An arginine projects from a loop of the target, a B3/B4 tRNA-binding domain-containing protein from Spirochaetota, and meets CDR2 of a 119-residue nanobody. The rest of the site consists of a helix and neighbouring loops, which the starting design reaches with CDR3 and part of its framework. All structures here, and every gain or loss in binding, are computed predictions that no measurement has confirmed.

Target sequence: MDTQLIFDADESLKGLSIGVVEVKGLDWSAASTEGSYDKTLVDALADAKTKGEALVSASRKAAVRSMLRHGAYKPAGRAKPSSEYLLQALLEDDFPSVNHFVDAVNVVSLVSGYPISIIDLEKAGSDLILRRARAGENYIFNAGGQTIDLADLLCVCRRAEGASAGVYTPTANPVRDSMATKIFPGASSAVAFIYAPVGAENADLESACARLAEYLGQASAGAEWRVIAIK

Starting nanobody: QVQLQESGGGLVQAGGSLRLSCAASGFTSIPATTGWYRQAPGKEREFVAAIYDDGDTDYADSVKGRFTISRDNAKNTVYLQMNSLKPEDTAVYYCAANKYGATTEYKYWGQGTQVTVSS

Structure prediction before any mutation:
């Protein structure tokens, strides 16, 4: 596993755990077509639908929101984690279908209740830091050029192109990822981050990592994962 | 089954105003996000404004203070009030929506309405 994720010395990060899932040799010819899913994803979505509102406990949802809350940032309104809509979309037969890799992320996020980011590893590089974003930090998150104000939001940050050591720029967060490192057809490798709240059971995070690695591995040369507890 | 229909485009002189409307049908509830995008000839489509299901709004820097997005829930219609129009605002304006969350790309799009601002 090439990805190195280090942590800023920030009290707001204490007790969090991050799953890191690295995948190489992405096979875009095996990606789902025309809004269809791989059979394992279809089976997972069907199982999730039978569980309905009981799929993710209210306490898990509250813990995730508490993990994200910091300073001026509140996980509400336009800043809600995208994962909070996934169950409703499923129950209304409108679950997102983008490509196999993004769909796998969304299925695991749905069933675990944890927010998950996935980014292009070649574009992001392997030298990453987890920190809260500072006042004035933002990035473009969609093709139309819409920006997100990142202040106080939990972010994975990459080393800026041509920058001195230690200069890091946000590229992913639990709400929306940067266009600069978004995965698109032709990407050869990716890395996903599963954000687990304080008090989350390690077995649940490990299970989410293993499941995501399994799904990503179905259309790739292979996936590896590890869990990092922030002390 | 979801349909978005823009109206209210046209020709206006610089400094003038227009109000665009986006009538939505086929949604079972208020979409999580409804927005306006625009595309000038030879340019990429760009974000203009968004309104969220809780009433929060967001604007591109180029239109802040001049454009106002609003929603009439009874009519299931989103409006874009465009004031102090400039020739640079000339574009086809598209209404777009997502049912769930503020995803990175919008799923539902209207046909577009032309806005032309003459100097």
């Amino acid at each position: 596993m090439d990805t190195q994720l280090i942590f800023d010395a920030d009290e707001s990060l204490k007790g969090l755990s991050i799953g890191v899932v690295e995948v190489k040799g992405l096979d875009w010819s095996a990606a789902s077509t025309e809004g269809s899913y791989d059979k394992t994803l279809v089976d997972a979505l069907a199982d999730a639908k039978t569980k309905g509102e009981a799929l993710v406990s209210a306490s898990r949802k509250a813990a995730v929101r508490s993990m994200l809350r910091h300073g001026a940032y509140k996980p509400a309104g336009r800043a809600k984690p995208s994962s909070e809509y996934l169950l409703q979309a499923l129950l209304e037969d409108d679950f997102p279908s983008v490509n196999h890799f993004v769909d796998a992320v969304n299925v695991v996020s749905l069933v675990s209740g944890y927010p998950i980011s996935i980014i292009d590893l070649e574009k992001a590089g392997s030298d990453l830091i987890l920190r809260r974003a500072r006042a004035g930090e933002n990035y473009i998150f969609n093709a139309g050029g819409q920006t997100i104000d990142l202040a106080d939001l939990l972010c994975v940050c990459r080393r800026a192109e041509g920058a001195s050591a230690g200069v890091y720029t946000p590229t992913a967060n639990p709400v929306r990822d940067s266009m600069a490192t978004k995965i698109f057809p032709g990407a050869s490798s990716a890395v996903a981050f599963i954000y687990a709240p304080v008090g989350a059971e390690n077995a649940d995070l490990e299970s989410a990592c293993a499941r995501l690695a399994e799904y990503l591995g179905q259309a790739s040369a292979g996936a590896e994962w590890r869990v990092i507890a922030i002390k | 089954q979801v349909q978005l229909q823009e109206s209210g485009g046209g020709l206006v002189q610089a400094g003038g105003s227009l109000r665009l409307s986006c009538a939505a049908s086929g949604f079972t509830s208020i979409p999580a996000t409804t927005g306006w995008y625009r595309q000038a000839p030879g340019k990429e489509r760009e974000f203009v404004a968004a309104i969220y299901d809780d009433g929060d709004t967001d604007y591109a820097d180029s239109v802040k203070g001049r454009f106002t997005i609003s929603r009439d829930n009874a009519k299931n219609t989103v409006y874009l009030q465009m004031n102090s129009l400039k020739p640079e605002d000339t574009a086809v304006y598209y209404c777009a929506a997502n049912k769930y969350g503020a995803t990175t790309e919008y799923k539902y799009w209207g046909q577009g309405t032309q806005v032309t601002v003459s100097s």

Residues are numbered sequentially along each chain, not by an antibody scheme. Each mutant is compared with its parent, the best design up to that point.

## Mutant 1: positions 100 and 102

Swapping tyrosine 100 to arginine and alanine 102 to glutamine, both in CDR3, pushes predicted binding downward. In the parent, Tyr100 lies against the target's helix at Tyr85, Gln88, Ala89 and Glu92, reaches loop residue Asp94, and hydrogen-bonds to Glu92. The binder's Ala102 uses its backbone to bond with the target's Arg176. The mutant has no reliable modelled position on the target, so its contacts are unknown, and this pairing cannot apportion the loss. Neither swap is kept.

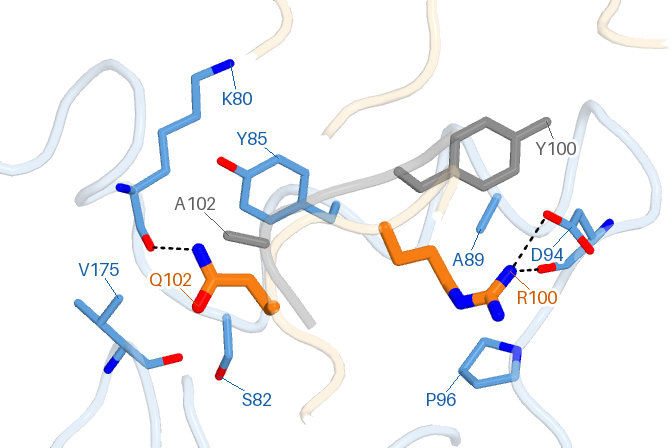
Tyrosine 100 to arginine and alanine 102 to glutamine, with old side chains gray, new ones orange, and target residues including Tyr85, Ala89, Asp94 and Pro96 blue. The close-ups each come from a single predicted structure, whose polar contacts are dashed; the text follows the consensus of the predictions, so the two can differ.

## Mutant 2: position 104

If threonine 104 to phenylalanine is tested, it is expected to come out behind the parent. This CDR3 threonine hydrogen-bonds to the target's Lys182 and, through its backbone, to Asn142. Phenylalanine has no hydroxyl and needs much more room, so lost polar bonding and crowding are both plausible causes, although the mutant's placement is too uncertain to show either. Thr104 stays.

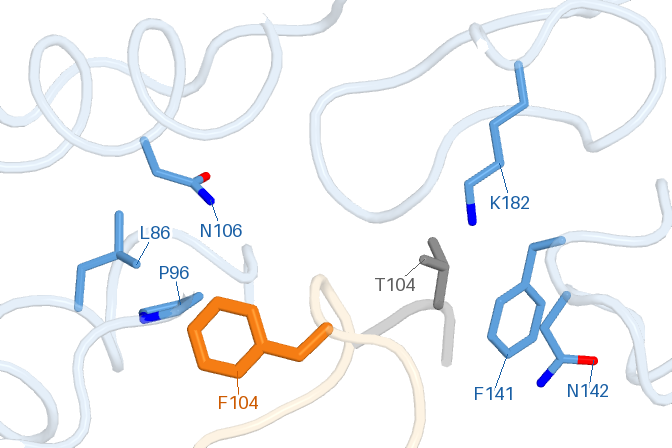
Threonine 104 to phenylalanine, laid onto the parent's pose, among target residues including Phe141, Asn142 and Lys182.

## Mutant 3: position 106

Tyrosine 106 to tryptophan in the binder, when compared with the parent, produces looser predicted binding. Tyr106, also in CDR3, only grazes the target's Asn142 and Gln146, and no dependable arrangement emerges for the mutant. Such light contact does little to explain the loss, though the larger ring system may disturb how CDR3 sits. The swap is dropped.

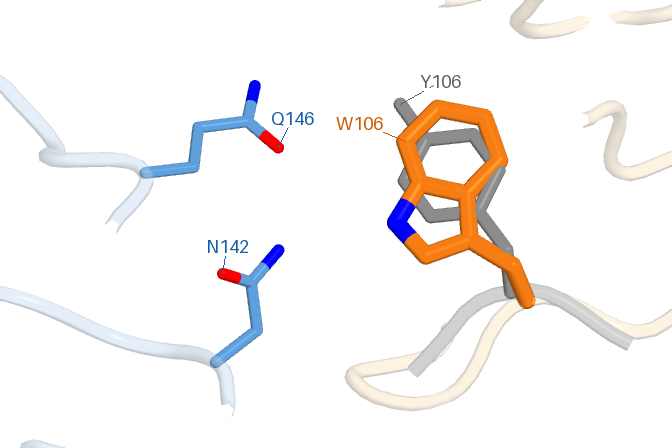
Tyrosine 106 to tryptophan, beside the target's Asn142 and Gln146.

## Mutant 4: positions 100 and 105

Relative to the parent, tyrosine 100 to glutamine with glutamate 105 to leucine weakens the modelled association. The parent's Glu105, in CDR3, forms a salt bridge with the target's Lys182, hydrogen-bonds to the backbone of Ala143 and rests against Asn142. Leucine can supply neither polar interaction, while glutamine at 100 gives up the aromatic surface facing the helix. Either could account for the loss, and the new contacts cannot be read with confidence. The parent stands.

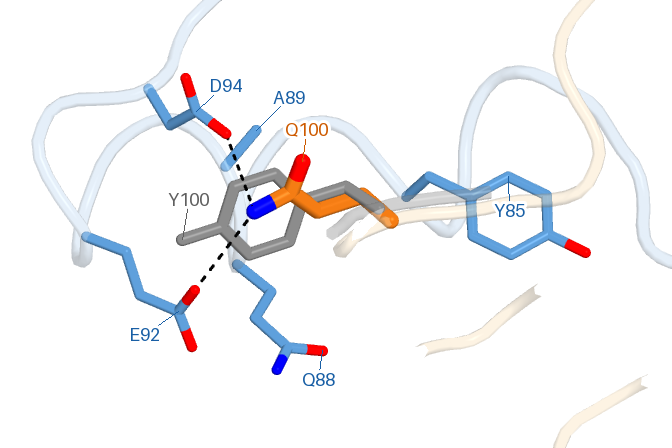
Tyrosine 100 to glutamine, with the target's Tyr85, Gln88, Ala89, Glu92 and Asp94.

## Mutant 5: position 32

With alanine 32 to lysine, predicted binding holds about steady. Ala32 in CDR1 has no consistent contact with the target, and the longer lysine just brushes Gln88 on its helix. Elsewhere, the binder's Thr104 loses its hydrogen bond to the target's Lys182 at no evident net cost. Position 32 seems to lie at the rim, where a charge is tolerated but finds no useful partner. Alanine is retained.

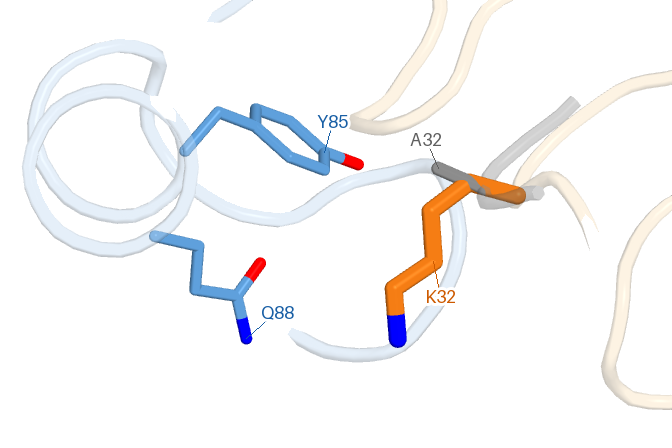
Alanine 32 to lysine, near the target's Tyr85 and Gln88.

## Mutant 6: positions 28 and 52

Together, threonine 28 to proline and tyrosine 52 to isoleucine push computed binding downward. Thr28 in CDR1 makes only glancing contact with the target's Glu92, whereas Tyr52 in CDR2 leans on the target's Arg78 and hydrogen-bonds to Gln146. Isoleucine lacks both the flat ring and the hydroxyl, and proline could reshape CDR1. With two swaps and no trustworthy structure, the cause remains open. Both are set aside.

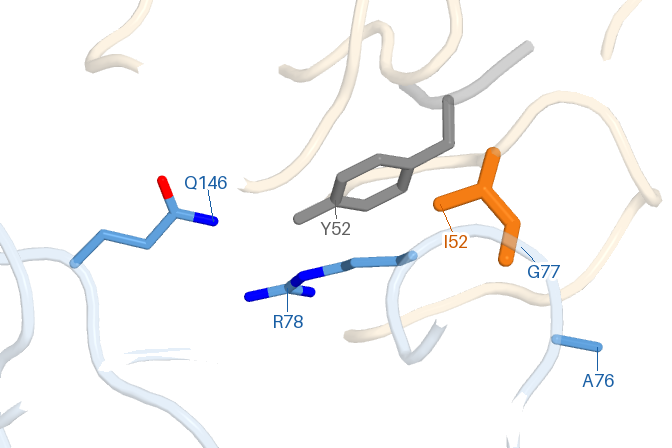
Tyrosine 52 to isoleucine, with the target's Ala76, Gly77, Arg78 and Gln146.

## Mutant 7: position 100

Tested alone, tyrosine 100 to arginine is predicted to come out behind the parent. It is therefore unfavorable even without the glutamine that accompanies it in mutant 1. A positive charge might seem a natural match for the target's Glu92 and Asp94, both of which Tyr100 touches, but the mutant settles into no clear binding position. Nearby acids apparently do not make up for a long, flexible side chain here. The parent is unchanged.

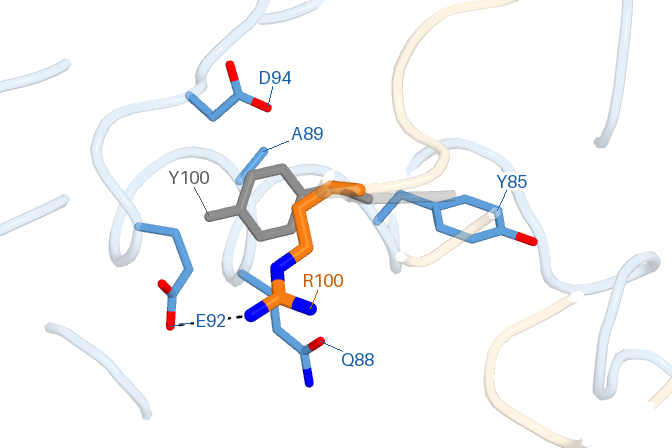
Tyrosine 100 to arginine, with the target's Tyr85, Gln88, Ala89, Glu92 and Asp94.

## Mutant 8: position 108

Compared with the parent, tyrosine 108 to lysine produces looser binding in the model. Tyr108, at the end of CDR3, hydrogen-bonds to the target's Asp94. Lysine could in principle form a salt bridge there, but its placement is unresolved. The binder's Lys99 and Lys107 already pair with that aspartate, so more positive charge may offer less than a hydroxyl held on a rigid ring. Tyr108 remains.

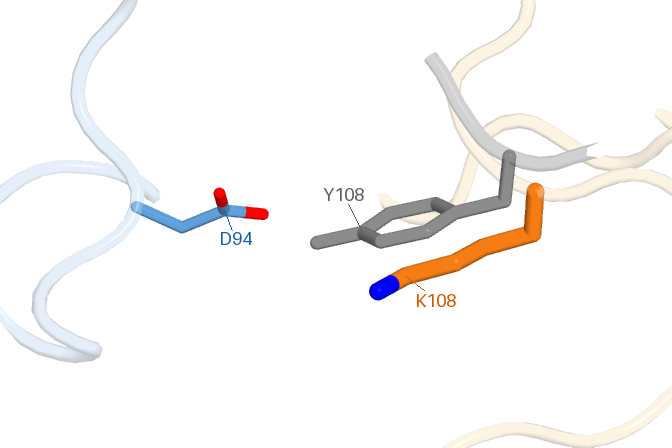
Tyrosine 108 to lysine, next to the target's Asp94.

## Mutant 9: positions 50 and 53

Relative to the parent, alanine 50 to tyrosine with aspartate 53 to valine weakens the predicted association. Both sit in CDR2, where Ala50 scarcely reaches the target's Gln146 and Asp53 has no lasting target contact. A tyrosine might crowd Gln146, or valine might alter the loop's shape, but the modelled complex is too doubtful to distinguish these ideas. Neither swap goes forward.

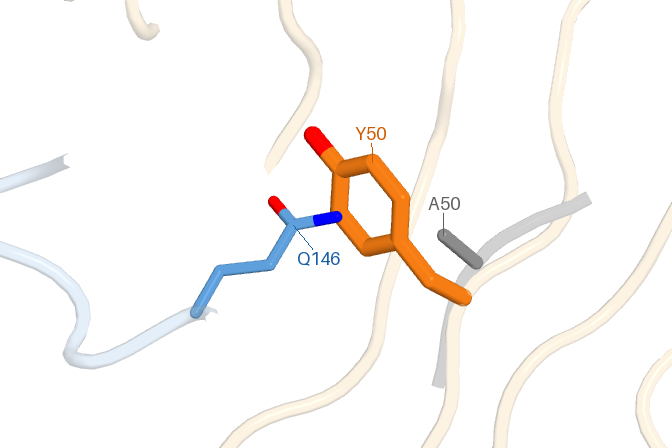
Alanine 50 to tyrosine, beside the target's Gln146.

## Mutant 10: position 52

With tyrosine 52 to leucine, predicted binding weakens. Although leucine's own contacts are uncertain, this single swap ties the loss to position 52. Tyrosine offers a flat face to the target's Arg78 and a hydrogen bond to Gln146, and a purely aliphatic side chain appears to be a poor substitute. That reading also fits the isoleucine in mutant 6. Tyr52 is kept.

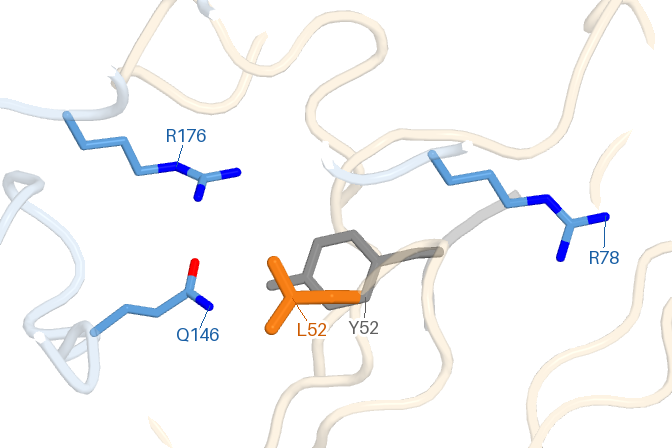
Tyrosine 52 to leucine, with the target's Arg78, Gln146 and Arg176.

## Mutant 11: position 100

Tyrosine 100 to threonine pushes predicted binding sharply upward. Threonine still sits against the target's Gln88, Ala89 and Glu92, but leaves Tyr85 and hydrogen-bonds to Asp94 instead of Glu92.

Contacts also shift farther away. The binder's Asp56 now touches the target's Arg78, its Asp58 bonds to Gln146, and its Ala102 meets Pro96. Hydrogen bonds from the binder's Tyr37 to Gln146 and from its Thr104 to Lys182 disappear. A short, branched side chain may let the whole nanobody seat better, which the longer arginine and glutamine presumably cannot do. This mutant becomes the parent.

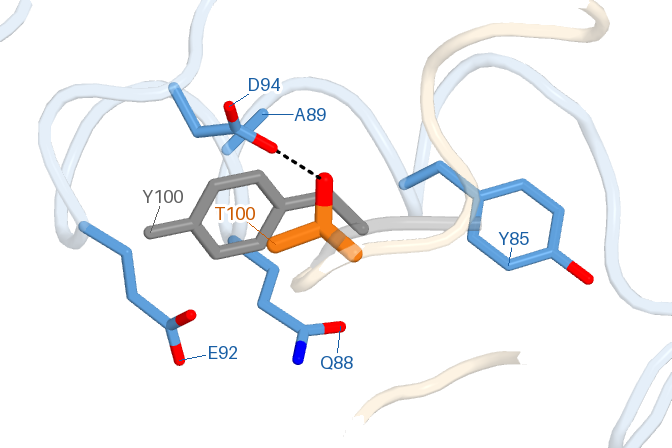
Tyrosine 100 to threonine, with the target's Tyr85, Gln88, Ala89, Glu92 and Asp94.

## Mutant 12: position 56

If aspartate 56 to asparagine is tested, it is expected to finish ahead of the parent. Asp56 in CDR2 lies against the target's Arg78 and forms a salt bridge with it; asparagine preserves the contact without the charge pairing. Meanwhile, the binder's Asp54 gains a hydrogen bond to the Arg78 backbone, the backbone of its Thr57 bonds to that same arginine, and its Lys99 bonds to the backbone of the target's Glu92. Removing a charge from an acid-rich loop may help it close around Arg78. Asn56 joins Thr100 in the parent.

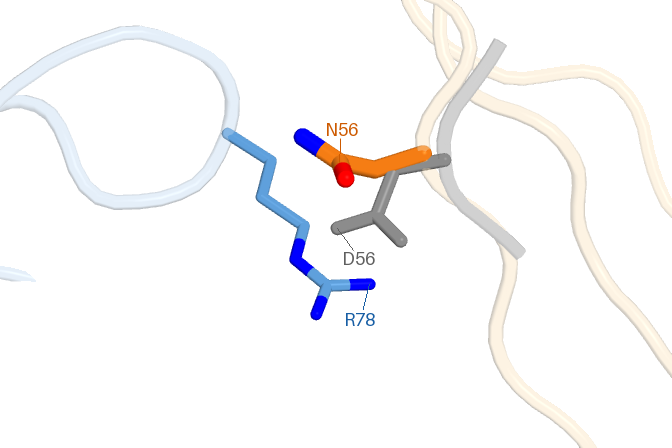
Aspartate 56 to asparagine, beside the target's Arg78.

## Mutant 13: position 100

Threonine 100 to tyrosine, when compared with the parent, produces far looser predicted binding. The restored ring regains the target's Tyr85 and trades the hydrogen bond to Asp94 for one to Glu92. Next door, the binder's Lys99 loses its bond to the Glu92 backbone and its close fit against Glu92 and Asp94. The result mirrors mutant 11 and suggests that a large residue can touch more of the target while spoiling the fit around it. Thr100 stays.

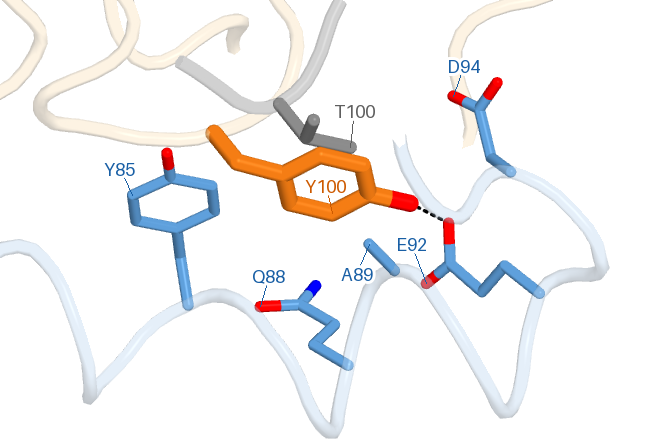
Threonine 100 to tyrosine, with the target's Tyr85, Gln88, Ala89, Glu92 and Asp94.

## Mutant 14: position 52

Relative to the parent, tyrosine 52 to aspartate greatly weakens the computed association. Despite its complementary charge, the short aspartate hardly reaches the target's Arg78, and the hydrogen bond to Gln146 is gone. The binder's Asp54 and Thr57 also lose their bonds to Arg78, and its Lys99 no longer rests on Glu92. Taken with leucine and isoleucine, this suggests that tyrosine's reach, ring and hydroxyl help organize CDR2 on the target. The swap is rejected.

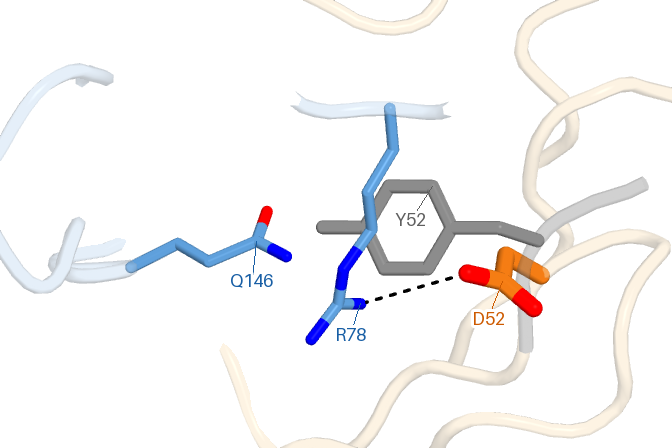
Tyrosine 52 to aspartate, with the target's Arg78 and Gln146.

## Mutant 15: positions 33 and 101

With threonine 33 to valine and glycine 101 to leucine, predicted binding improves. Position 33 in CDR1 makes no persistent target contact before or after. In CDR3, Leu101 keeps glycine's backbone hydrogen bond to the target's Arg176 and adds a nonpolar side chain against Arg78 and Tyr85. The binder's Lys99 loses its hold on Glu92, and its Thr100 loses the bond to Asp94, so that bond seems dispensable. Filling space beside Arg78 and Tyr85 is a plausible benefit, but valine could act within the nanobody, and neither swap is tested alone. Both are carried forward.

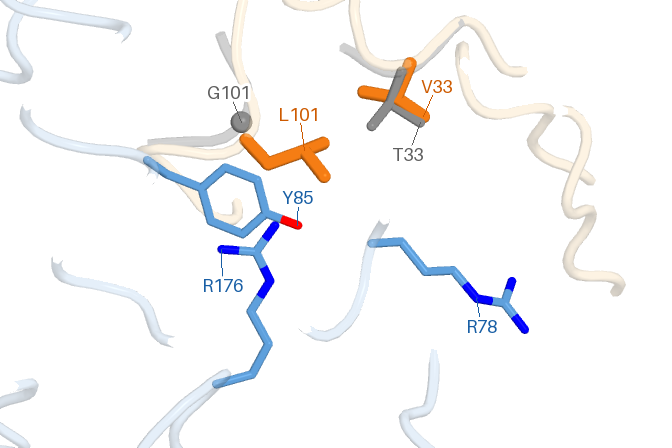
Glycine 101 to leucine and threonine 33 to valine, with the target's Arg78, Tyr85 and Arg176.

## Mutant 16: position 103

Threonine 103 to aspartate pushes modelled binding upward. Old and new side chains at this CDR3 position both rest on the target's Pro96, but aspartate also brings a negative charge close to Asp94, which would ordinarily be unfavorable. Its own contacts thus do not explain the gain. Nearby, the binder's Lys107 settles against Asp94 and bonds to its backbone, while Tyr108 gains a hydrogen bond to the same target residue. The benefit may come indirectly, through the shape of CDR3. Asp103 is kept.

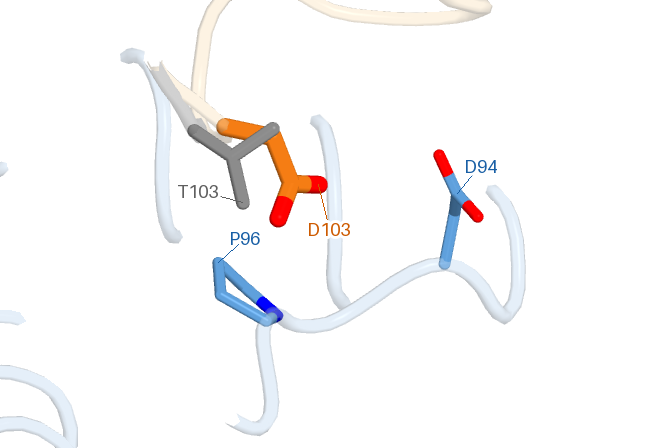
Threonine 103 to aspartate, with the target's Asp94 and Pro96.

## The resulting design

Mutant 16 is the best design overall and is predicted to bind far better than the start. It carries threonine 33 to valine, aspartate 56 to asparagine, tyrosine 100 to threonine, glycine 101 to leucine and threonine 103 to aspartate.

Final sequence: QVQLQESGGGLVQAGGSLRLSCAASGFTSIPAVTGWYRQAPGKEREFVAAIYDDGNTDYADSVKGRFTISRDNAKNTVYLQMNSLKPEDTAVYYCAANKTLADTEYKYWGQGTQVTVSS

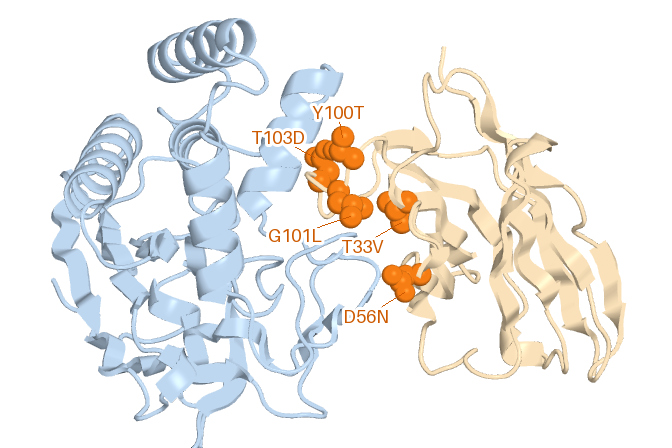
The whole final complex, with the target pale blue, the binder pale orange, and side chains that differ from the start as orange spheres.

## What the target wants

Around the target's Arg78 and Gln146, the predictions favor tyrosine at binder position 52 and neutral asparagine at 56, supported by polar contacts from Asp54, Thr57 and Asp58. Against the helix, they strongly prefer compact threonine to tyrosine at 100. Leucine at 101 spans the target's Arg78 and Tyr85, though it is supported only in combination with Val33.

At the target's Asp94 and Pro96, the favored binder presents Lys99, Ala102, Asp103, Lys107 and Tyr108. Along the target loop from Phe141 to Gln146, it retains small, polar Thr104, acidic Glu105, which also pairs with Lys182, and Tyr106. Framework residues Tyr37 and Phe47 hold that loop too, but no mutant varies them.

The predictions argue against aliphatic or acidic replacements at 52, long or bulky side chains at 100, phenylalanine at 104 and tryptophan at 106. They also caution against choosing by charge alone: arginine at 100, lysine at 108 and aspartate at 52 each look complementary to a nearby target residue, yet each lowers predicted binding.